# Mutations in an antibody Fv directed at the copper chaperone CopZ

The target was CopZ from Actinomycetes, a chaperone that carries copper ions within the cell; the sequence used may represent one domain of the protein.

Target sequence: MNTATYKVTGMTCNGCANKVKNLLSELDGVDAVEVDLAAGRATLRASRGIDEARVVETLEEAGYEAARA

The site lay mainly on two helices and the adjoining loops. It combined acidic residues (Glu26, Glu52, Glu57, Glu60 and Glu61) with nonpolar ones (Leu23, Ala53, Val56 and Ala62), and included Gly63 and Tyr64 in the loop after the second helix.

Starting Fv: VH: QVQLVESGGGVVRPGRSLRLSCAASGFTIIDFSMNWVRQAPGKGLEWVAYILAKTNYVYYRDSVKGRFTISRDDSKNTLYLQMNSLRTEDTAVYYCARRIKLRPGVPLTPEDAEVWGLGTTVTVSS VL: DIVMTQSPLSLSVTPGEPASISCRSSQSVVLGGFLPLLDWYLQKPGHSPQLLIYLASNRDSGVPDRFSGSGSGTEYTLKISRVEAEDVGVYYCMQARHSPRTFGQGTKLEIK

Predicted complex (target, then binder):
Amino acid sequence: MNTATYKVTGMTCNGCANKVKNLLSELDGVDAVEVDLAAGRATLRASRGIDEARVVETLEEAGYEAARA
Amino acid sequence: QVQLVESGGGVVRPGRSLRLSCAASGFTIIDFSMNWVRQAPGKGLEWVAYILAKTNYVYYRDSVKGRFTISRDDSKNTLYLQMNSLRTEDTAVYYCARRIKLRPGVPLTPEDAEVWGLGTTVTVSS
Amino acid sequence: DIVMTQSPLSLSVTPGEPASISCRSSQSVVLGGFLPLLDWYLQKPGHSPQLLIYLASNRDSGVPDRFSGSGSGTEYTLKISRVEAEDVGVYYCMQARHSPRTFGQGTKLEIK
Repeated sequence: MNTATYKVTGMTCNGCANKVKNLLSELDGVDAVEVDLAAGRATLRASRGIDEARVVETLEEAGYEAARA
Repeated sequence: QVQLVESGGGVVRPGRSLRLSCAASGFTIIDFSMNWVRQAPGKGLEWVAYILAKTNYVYYRDSVKGRFTISRDDSKNTLYLQMNSLRTEDTAVYYCARRIKLRPGVPLTPEDAEVWGLGTTVTVSS
Repeated sequence: DIVMTQSPLSLSVTPGEPASISCRSSQSVVLGGFLPLLDWYLQKPGHSPQLLIYLASNRDSGVPDRFSGSGSGTEYTLKISRVEAEDVGVYYCMQARHSPRTFGQGTKLEIK
């Protein structure tokens, strides 16, 4: 099981954190998503590895920037 | 002001190569996701390739995978499409386009709006 | 590939009258249960395409408020409240939820 943390720019409230969690939870193979609003970070746990391109693209379509932490 | 100018189109025989360029001005090309979209004569729009902002992650339509390569040169602020093994069905006007950039909680401005070039024509015929 | 089906494929509108164009996708284009990755484009005669509507309902910068978008899931609509001569051209929907991105076949709007 792979784990990765991303710095996510643009999360300003709990509503944004929930949206980011919902978007990332829909990605193939993702088992869990934890979002730390205060730190501006999202941590993904995935059973089949993490498709970083898909993570970045998904957040971009919602207006957030992401980079591997 | 933001502008995209394509070049490099022409008439070539099947199996040959062309390199399209898209020169960007008024913005930094690496900050935006960029597209190539084509339109065959008298036909609709067809997405070709996409490169994600601030990354080298790329996507292609299946019919061009292995033949076409999207890239950018940040020092020249230019997007490229290398087209190898061209086929008659690749005949089209090729547009480059800057994808809209969204910012949460911020009204959209022309600085972040989607922008298209004027296109460059590729004709593949024997 | 996701098929985007537009209806009608052609329409003739008297200036000042409303117009409506529908777009149906072969699968849902909603991401995360709330984000419809559906855009609308206009290509005026002799011009490059231009983005009108992103995320189903938001106007791109500089797009007049007579253009509006709505819909969810697999069904989306572009409305023009009062058609003007400058609105002639071909309208395309495009989905970005599934790879590859795909356009509808286009709807030609003409002035009657």

Antibody residues carry the prefix H: for the heavy chain or L: for the light chain, and unprefixed residues belong to CopZ. Numbering is sequential along each chain. Every structure and effect described here was predicted, and none rests on a binding measurement. Each mutant was compared with its parent, the best design up to that point.

1. H:Pro104 to Val, in CDR-H3, was predicted to bind better. The proline had rested against Gly10, Gly63 and Tyr64. Valine gave up Gly10, kept the other contacts and formed a backbone-to-backbone hydrogen bond with Gly63. Proline has no amide hydrogen and restricts the main chain, so its replacement probably freed the loop to pair with the target backbone. This mutant became the parent.

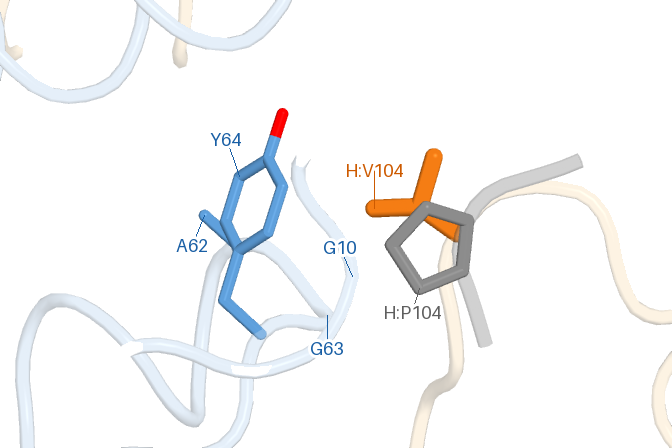
H:Pro104 to Val, with the old side chain in gray, the new one in orange, and target residues Gly10, Ala62, Gly63 and Tyr64 in blue. Only one of the repeated predictions is pictured each time, with dashes for its possible hydrogen bonds; the text counts only contacts that most of the models share.

2. H:Val104 to Pro together with H:Glu111 to Gly, both in CDR-H3, ranked worse. Proline still lay against Gly63 and Tyr64, but the backbone hydrogen bond disappeared. Neither residue at H:111 made a lasting contact with CopZ. The lost bond was the likelier cause, although this pair did not separate the two mutations.

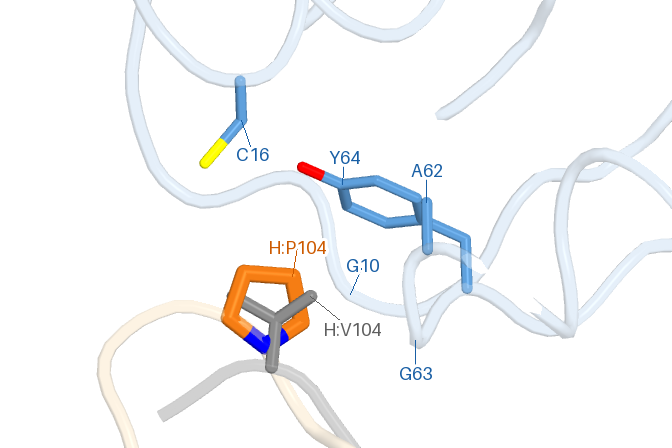
H:Val104 to Pro, shown with target residues Gly10, Cys16, Ala62, Gly63 and Tyr64.

3. L:Leu35 to Ile, in CDR-L1, was computed to be unfavorable. Leucine had touched both Leu23 and Ala62, spanning the two helices, whereas isoleucine reached only Ala62. The two side chains are equal in size and both nonpolar, which suggested that this patch was sensitive to where the side chain branched.

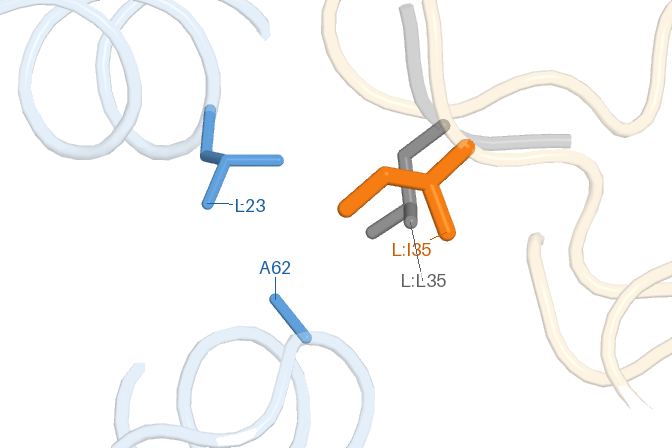
L:Leu35 to Ile, shown with target residues Leu23 and Ala62.

4. L:Ala96 to Leu, in CDR-L3, was predicted to be beneficial. Alanine had only grazed Arg54, while the longer leucine packed against Glu61. In addition, L:Leu31 gained a contact with Glu26. Glutamate offers nonpolar methylene groups beneath its charged tip, and covering more of this surface may have accounted for the gain. The mutation was carried forward.

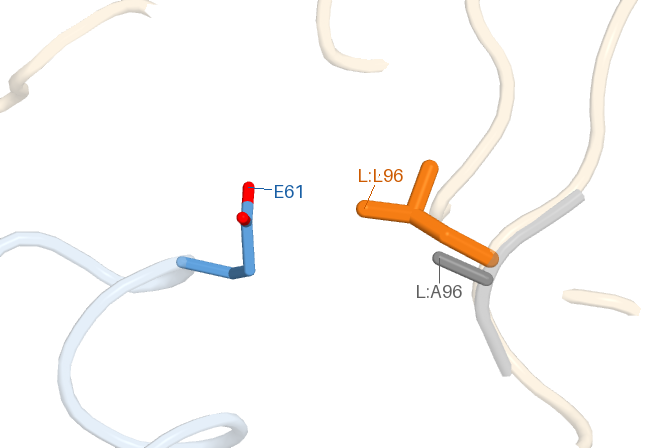
L:Ala96 to Leu, shown with target residue Glu61.

5. H:Ile30 to Asn, in CDR-H1, was predicted to be neutral. Neither side chain engaged the target consistently, so exchanging a nonpolar group for an amide apparently left the interface undisturbed. The parent was retained.

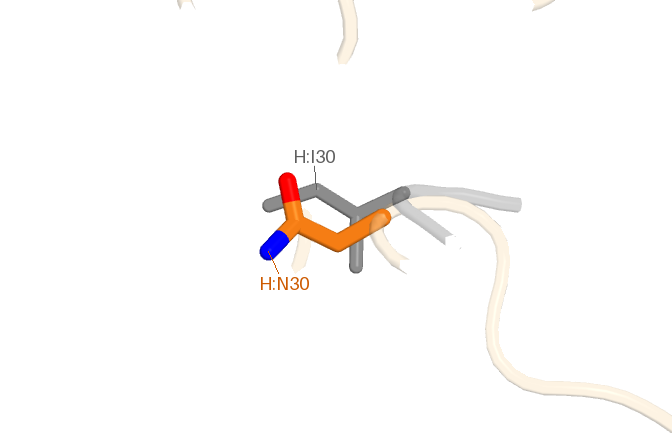
H:Ile30 to Asn, with no target residue near enough to be drawn.

6. H:Ile30 to Asn combined with L:Ala56 to Gly, in CDR-L2, ranked about level with the parent. Both positions lacked stable contact with CopZ before and after mutation, so the methyl group removed from L:56 had no evident role at the interface. Neither mutation was kept.

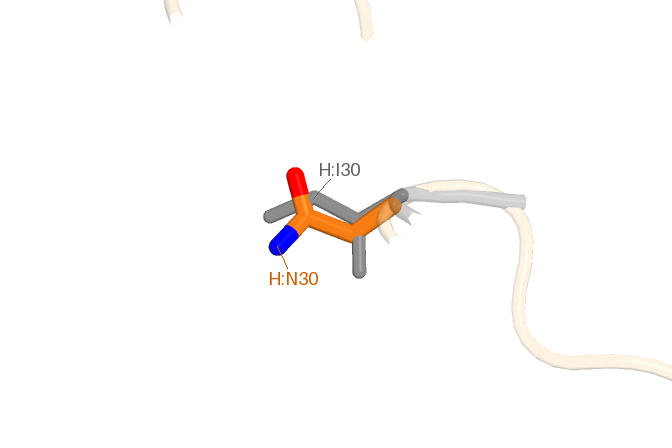
H:Ile30 to Asn in the double mutant, with no target residue within drawing range.

7. For H:Ser33 to Tyr, in CDR-H1, the predicted effect was strongly negative. Serine had formed a hydrogen bond with Glu60. Tyrosine also did so, and it further bonded to the Glu57 backbone and packed against both glutamates. However, H:Leu52 lost its contact with Glu57, and H:Tyr57 lost its contact with Val56. The bulky ring probably made its own interactions at the cost of displacing CDR-H2 from the helix.

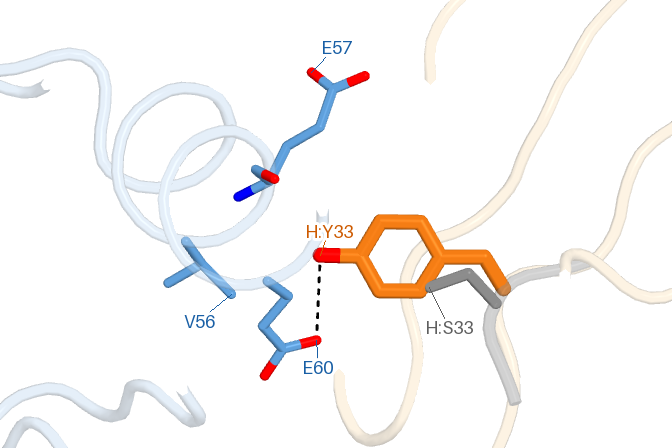
H:Ser33 to Tyr, shown with target residues Val56, Glu57 and Glu60.

8. H:Ile30 to Asn combined with L:His98 to Arg, in CDR-L3, left predicted binding essentially unchanged. H:30 again had no steady partner. The histidine had brushed Arg54, and arginine made similarly marginal contact with Asp28 and Arg54. The added positive charge formed no salt bridge with Asp28, and the parent was retained.

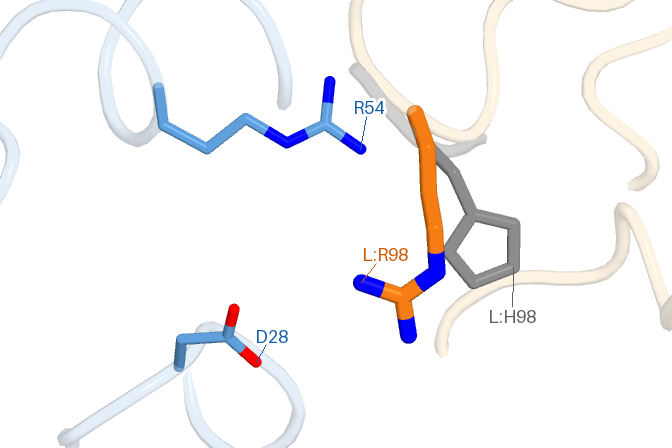
L:His98 to Arg, shown with target residues Asp28 and Arg54.

9. L:Leu96 to Ile was computed to be neutral. Isoleucine lay against Glu61 as leucine had. Unlike L:35, this CDR-L3 position seemed to accept either branching pattern, provided that the side chain was large enough to reach the target. Leucine stayed in the parent.

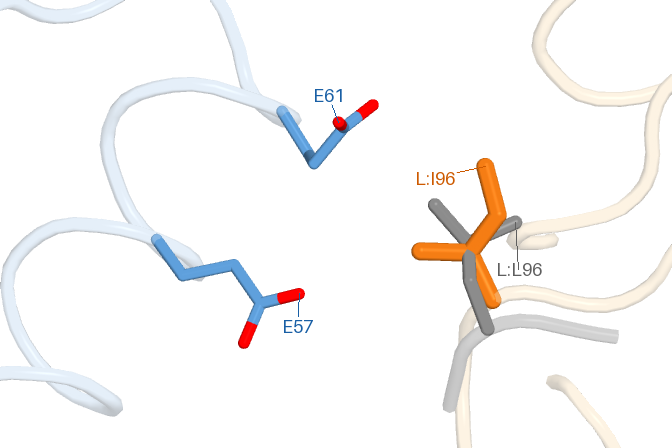
L:Leu96 to Ile, shown with target residues Glu57 and Glu61.

10. H:Val106 to Lys, in CDR-H3, ranked about the same as the parent and was not kept. Neither residue held a contact with CopZ. Although the site was acidic, an extra positive charge appeared to offer little without a carboxylate to pair with.

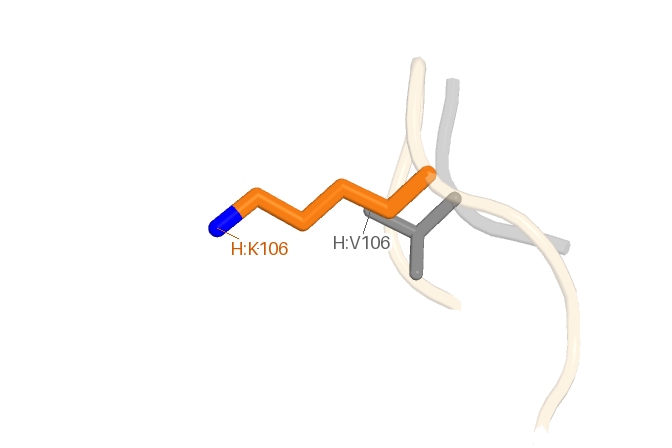
H:Val106 to Lys, with no target residue close enough to be shown.

11. H:Asp112 to Gly, in CDR-H3, together with L:Pro36 to His, in CDR-L1, was predicted to bind better. Neither position made steady contact with the target in either design, so the contacts did not explain the result. Removal of a negative charge or a change in loop flexibility may have contributed, but neither mutation was examined alone. Both entered the parent.

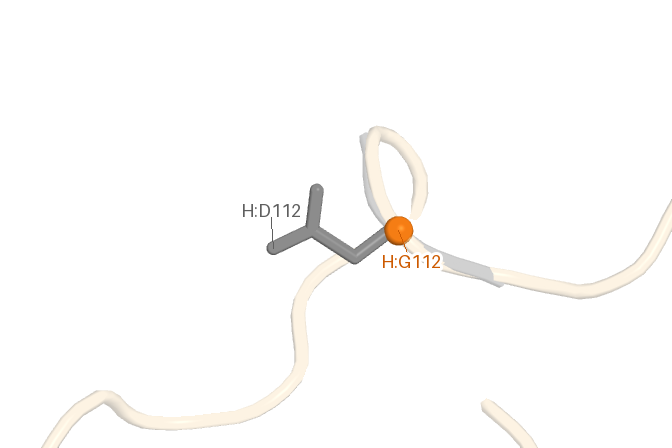
H:Asp112 to Gly, with no target residue near enough to be drawn.

12. H:Val104 to Pro, this time alone, was predicted to be deleterious. Packing against Gly63 and Tyr64 persisted, while the backbone hydrogen bond with Gly63 was again lost. The reversion was thus sufficient to weaken predicted binding, supporting the inference that this bond underlay the advantage of valine over proline.

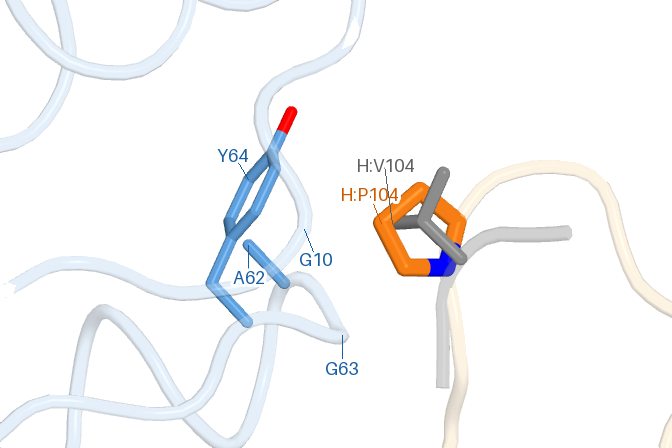
H:Val104 to Pro, shown with target residues Gly10, Ala62, Gly63 and Tyr64.

13. H:Val104 to Lys together with L:Phe34 to Ile, in CDR-L1, was predicted to bind far worse. Lysine preserved the backbone bond with Gly63 but no longer packed against Gly63 or Tyr64. The phenylalanine had covered Lys19 and Leu23, whereas the smaller isoleucine touched only Lys19. Loss of packing in two regions plausibly explained the large penalty, although the share due to each mutation was unknown.

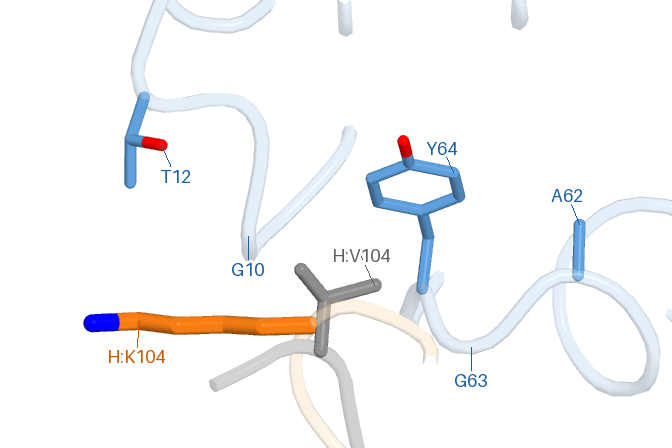
H:Val104 to Lys, shown with target residues Gly10, Thr12, Ala62, Gly63 and Tyr64.

14. For H:Tyr50 to Arg, in CDR-H2, the predicted effect was negligible. In the parent, the tyrosine rested against Glu57. Arginine maintained that contact and added a salt bridge to the same residue. Glu57 was already paired with L:Arg101, and the cost of stripping water from another charged group may have offset the new attraction. Tyrosine was retained.

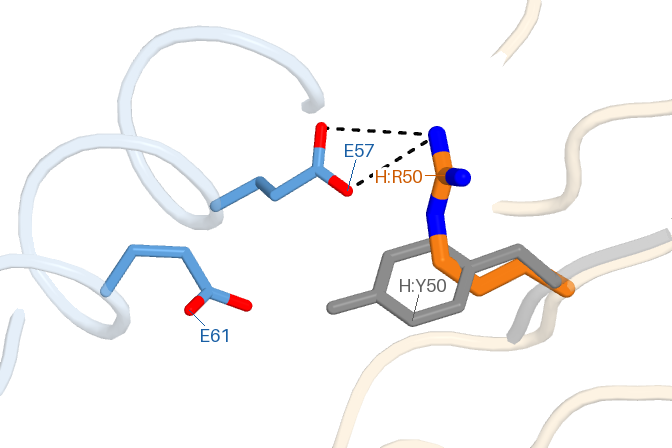
H:Tyr50 to Arg, shown with target residues Glu57 and Glu61.

15. H:Leu52 to Phe, in CDR-H2, ranked worse. Leucine had fitted against Ala53, Val56 and Glu57. Phenylalanine lost Val56, and the nearby H:Tyr50 lost its contact with Glu57. The larger, flat ring probably matched this helical surface less closely and disturbed its neighbor.

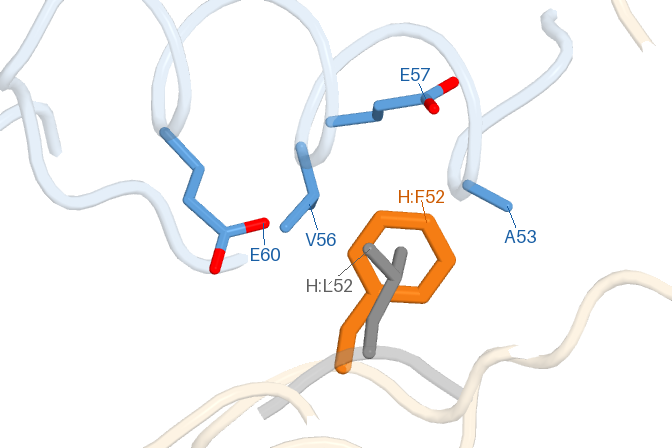
H:Leu52 to Phe, shown with target residues Ala53, Val56, Glu57 and Glu60.

16. H:Ala53 to Asn, in CDR-H2, together with L:Arg101 to Tyr, in CDR-L3, was computed to be unfavorable. Both residues at H:53 only skimmed Glu60. At L:101, salt bridges with Glu57 and Glu61 gave way to a hydrogen bond with Glu57. Elsewhere, H:Arg103 gained a salt bridge with Glu60 and packing against Glu65. However, the hydrogen bonds from H:Ser33 to Glu60 and from H:Tyr59 to the Arg54 backbone were lost, as was the contact of H:Tyr57 with Val56. Removal of the arginine was the more plausible cause, but it was not tested separately.

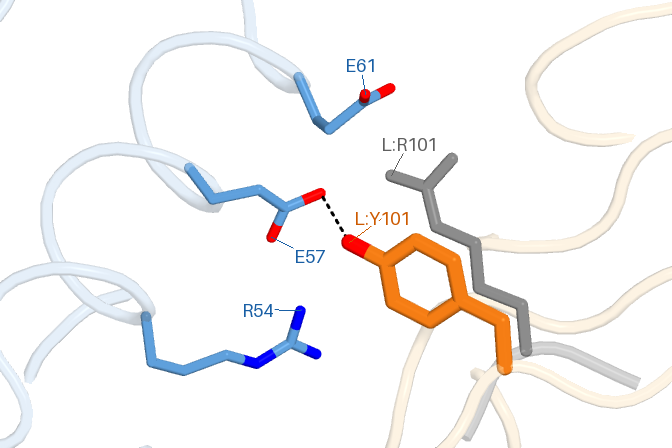
L:Arg101 to Tyr, shown with target residues Arg54, Glu57 and Glu61.

The best design overall was mutant 11, which was predicted to bind far better than the starting Fv. It carried H:Pro104 to Val, H:Asp112 to Gly, L:Pro36 to His and L:Ala96 to Leu, and its interface was modelled with confidence.

Final Fv: VH: QVQLVESGGGVVRPGRSLRLSCAASGFTIIDFSMNWVRQAPGKGLEWVAYILAKTNYVYYRDSVKGRFTISRDDSKNTLYLQMNSLRTEDTAVYYCARRIKLRVGVPLTPEGAEVWGLGTTVTVSS VL: DIVMTQSPLSLSVTPGEPASISCRSSQSVVLGGFLHLLDWYLQKPGHSPQLLIYLASNRDSGVPDRFSGSGSGTEYTLKISRVEAEDVGVYYCMQLRHSPRTFGQGTKLEIK

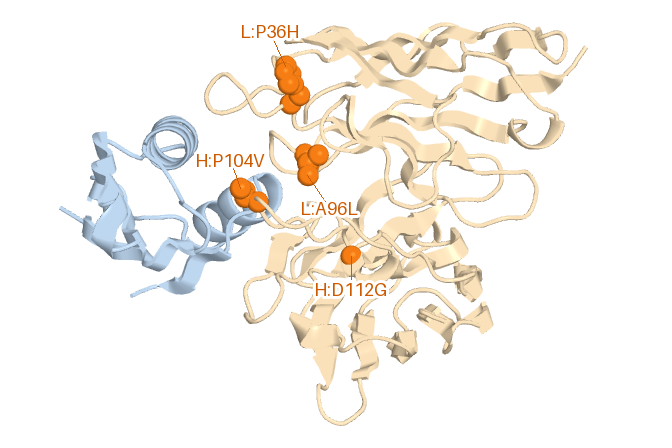
The final complex, with CopZ in pale blue, the Fv in pale orange and the side chains that differ from the start as orange spheres.

Taken together, the predictions favored a binder that met the glutamates of the second helix with well-placed polar groups and surrounded them with closely fitting side chains. In the final model, L:Arg101 paired with Glu57 and Glu61, H:Arg99 paired with Glu61, and the small H:Ser33 bonded to Glu60. H:Tyr50, H:Tyr57 and H:Tyr59 lined the same helix. Packing favored leucine at H:52 and either leucine or isoleucine at L:96. Around Leu23, the preferred design had leucine at L:35, alongside L:Leu31 and the aromatic L:Phe34. At H:104, the predictions favored a residue such as valine that could both bond to the Gly63 backbone and pack against Gly63 and Tyr64. H:Gly112 and L:His36 were favored as a pair, for reasons that remained unclear.

The predictions argued against proline at H:104, aromatic bulk at H:33 or H:52, and isoleucine at L:35. They also disfavored the paired mutations that removed packing at H:104 and L:34 or sacrificed the salt bridges of L:Arg101. Adding positive charge at H:50, H:106 or L:98 brought no predicted gain, despite the acidity of the site.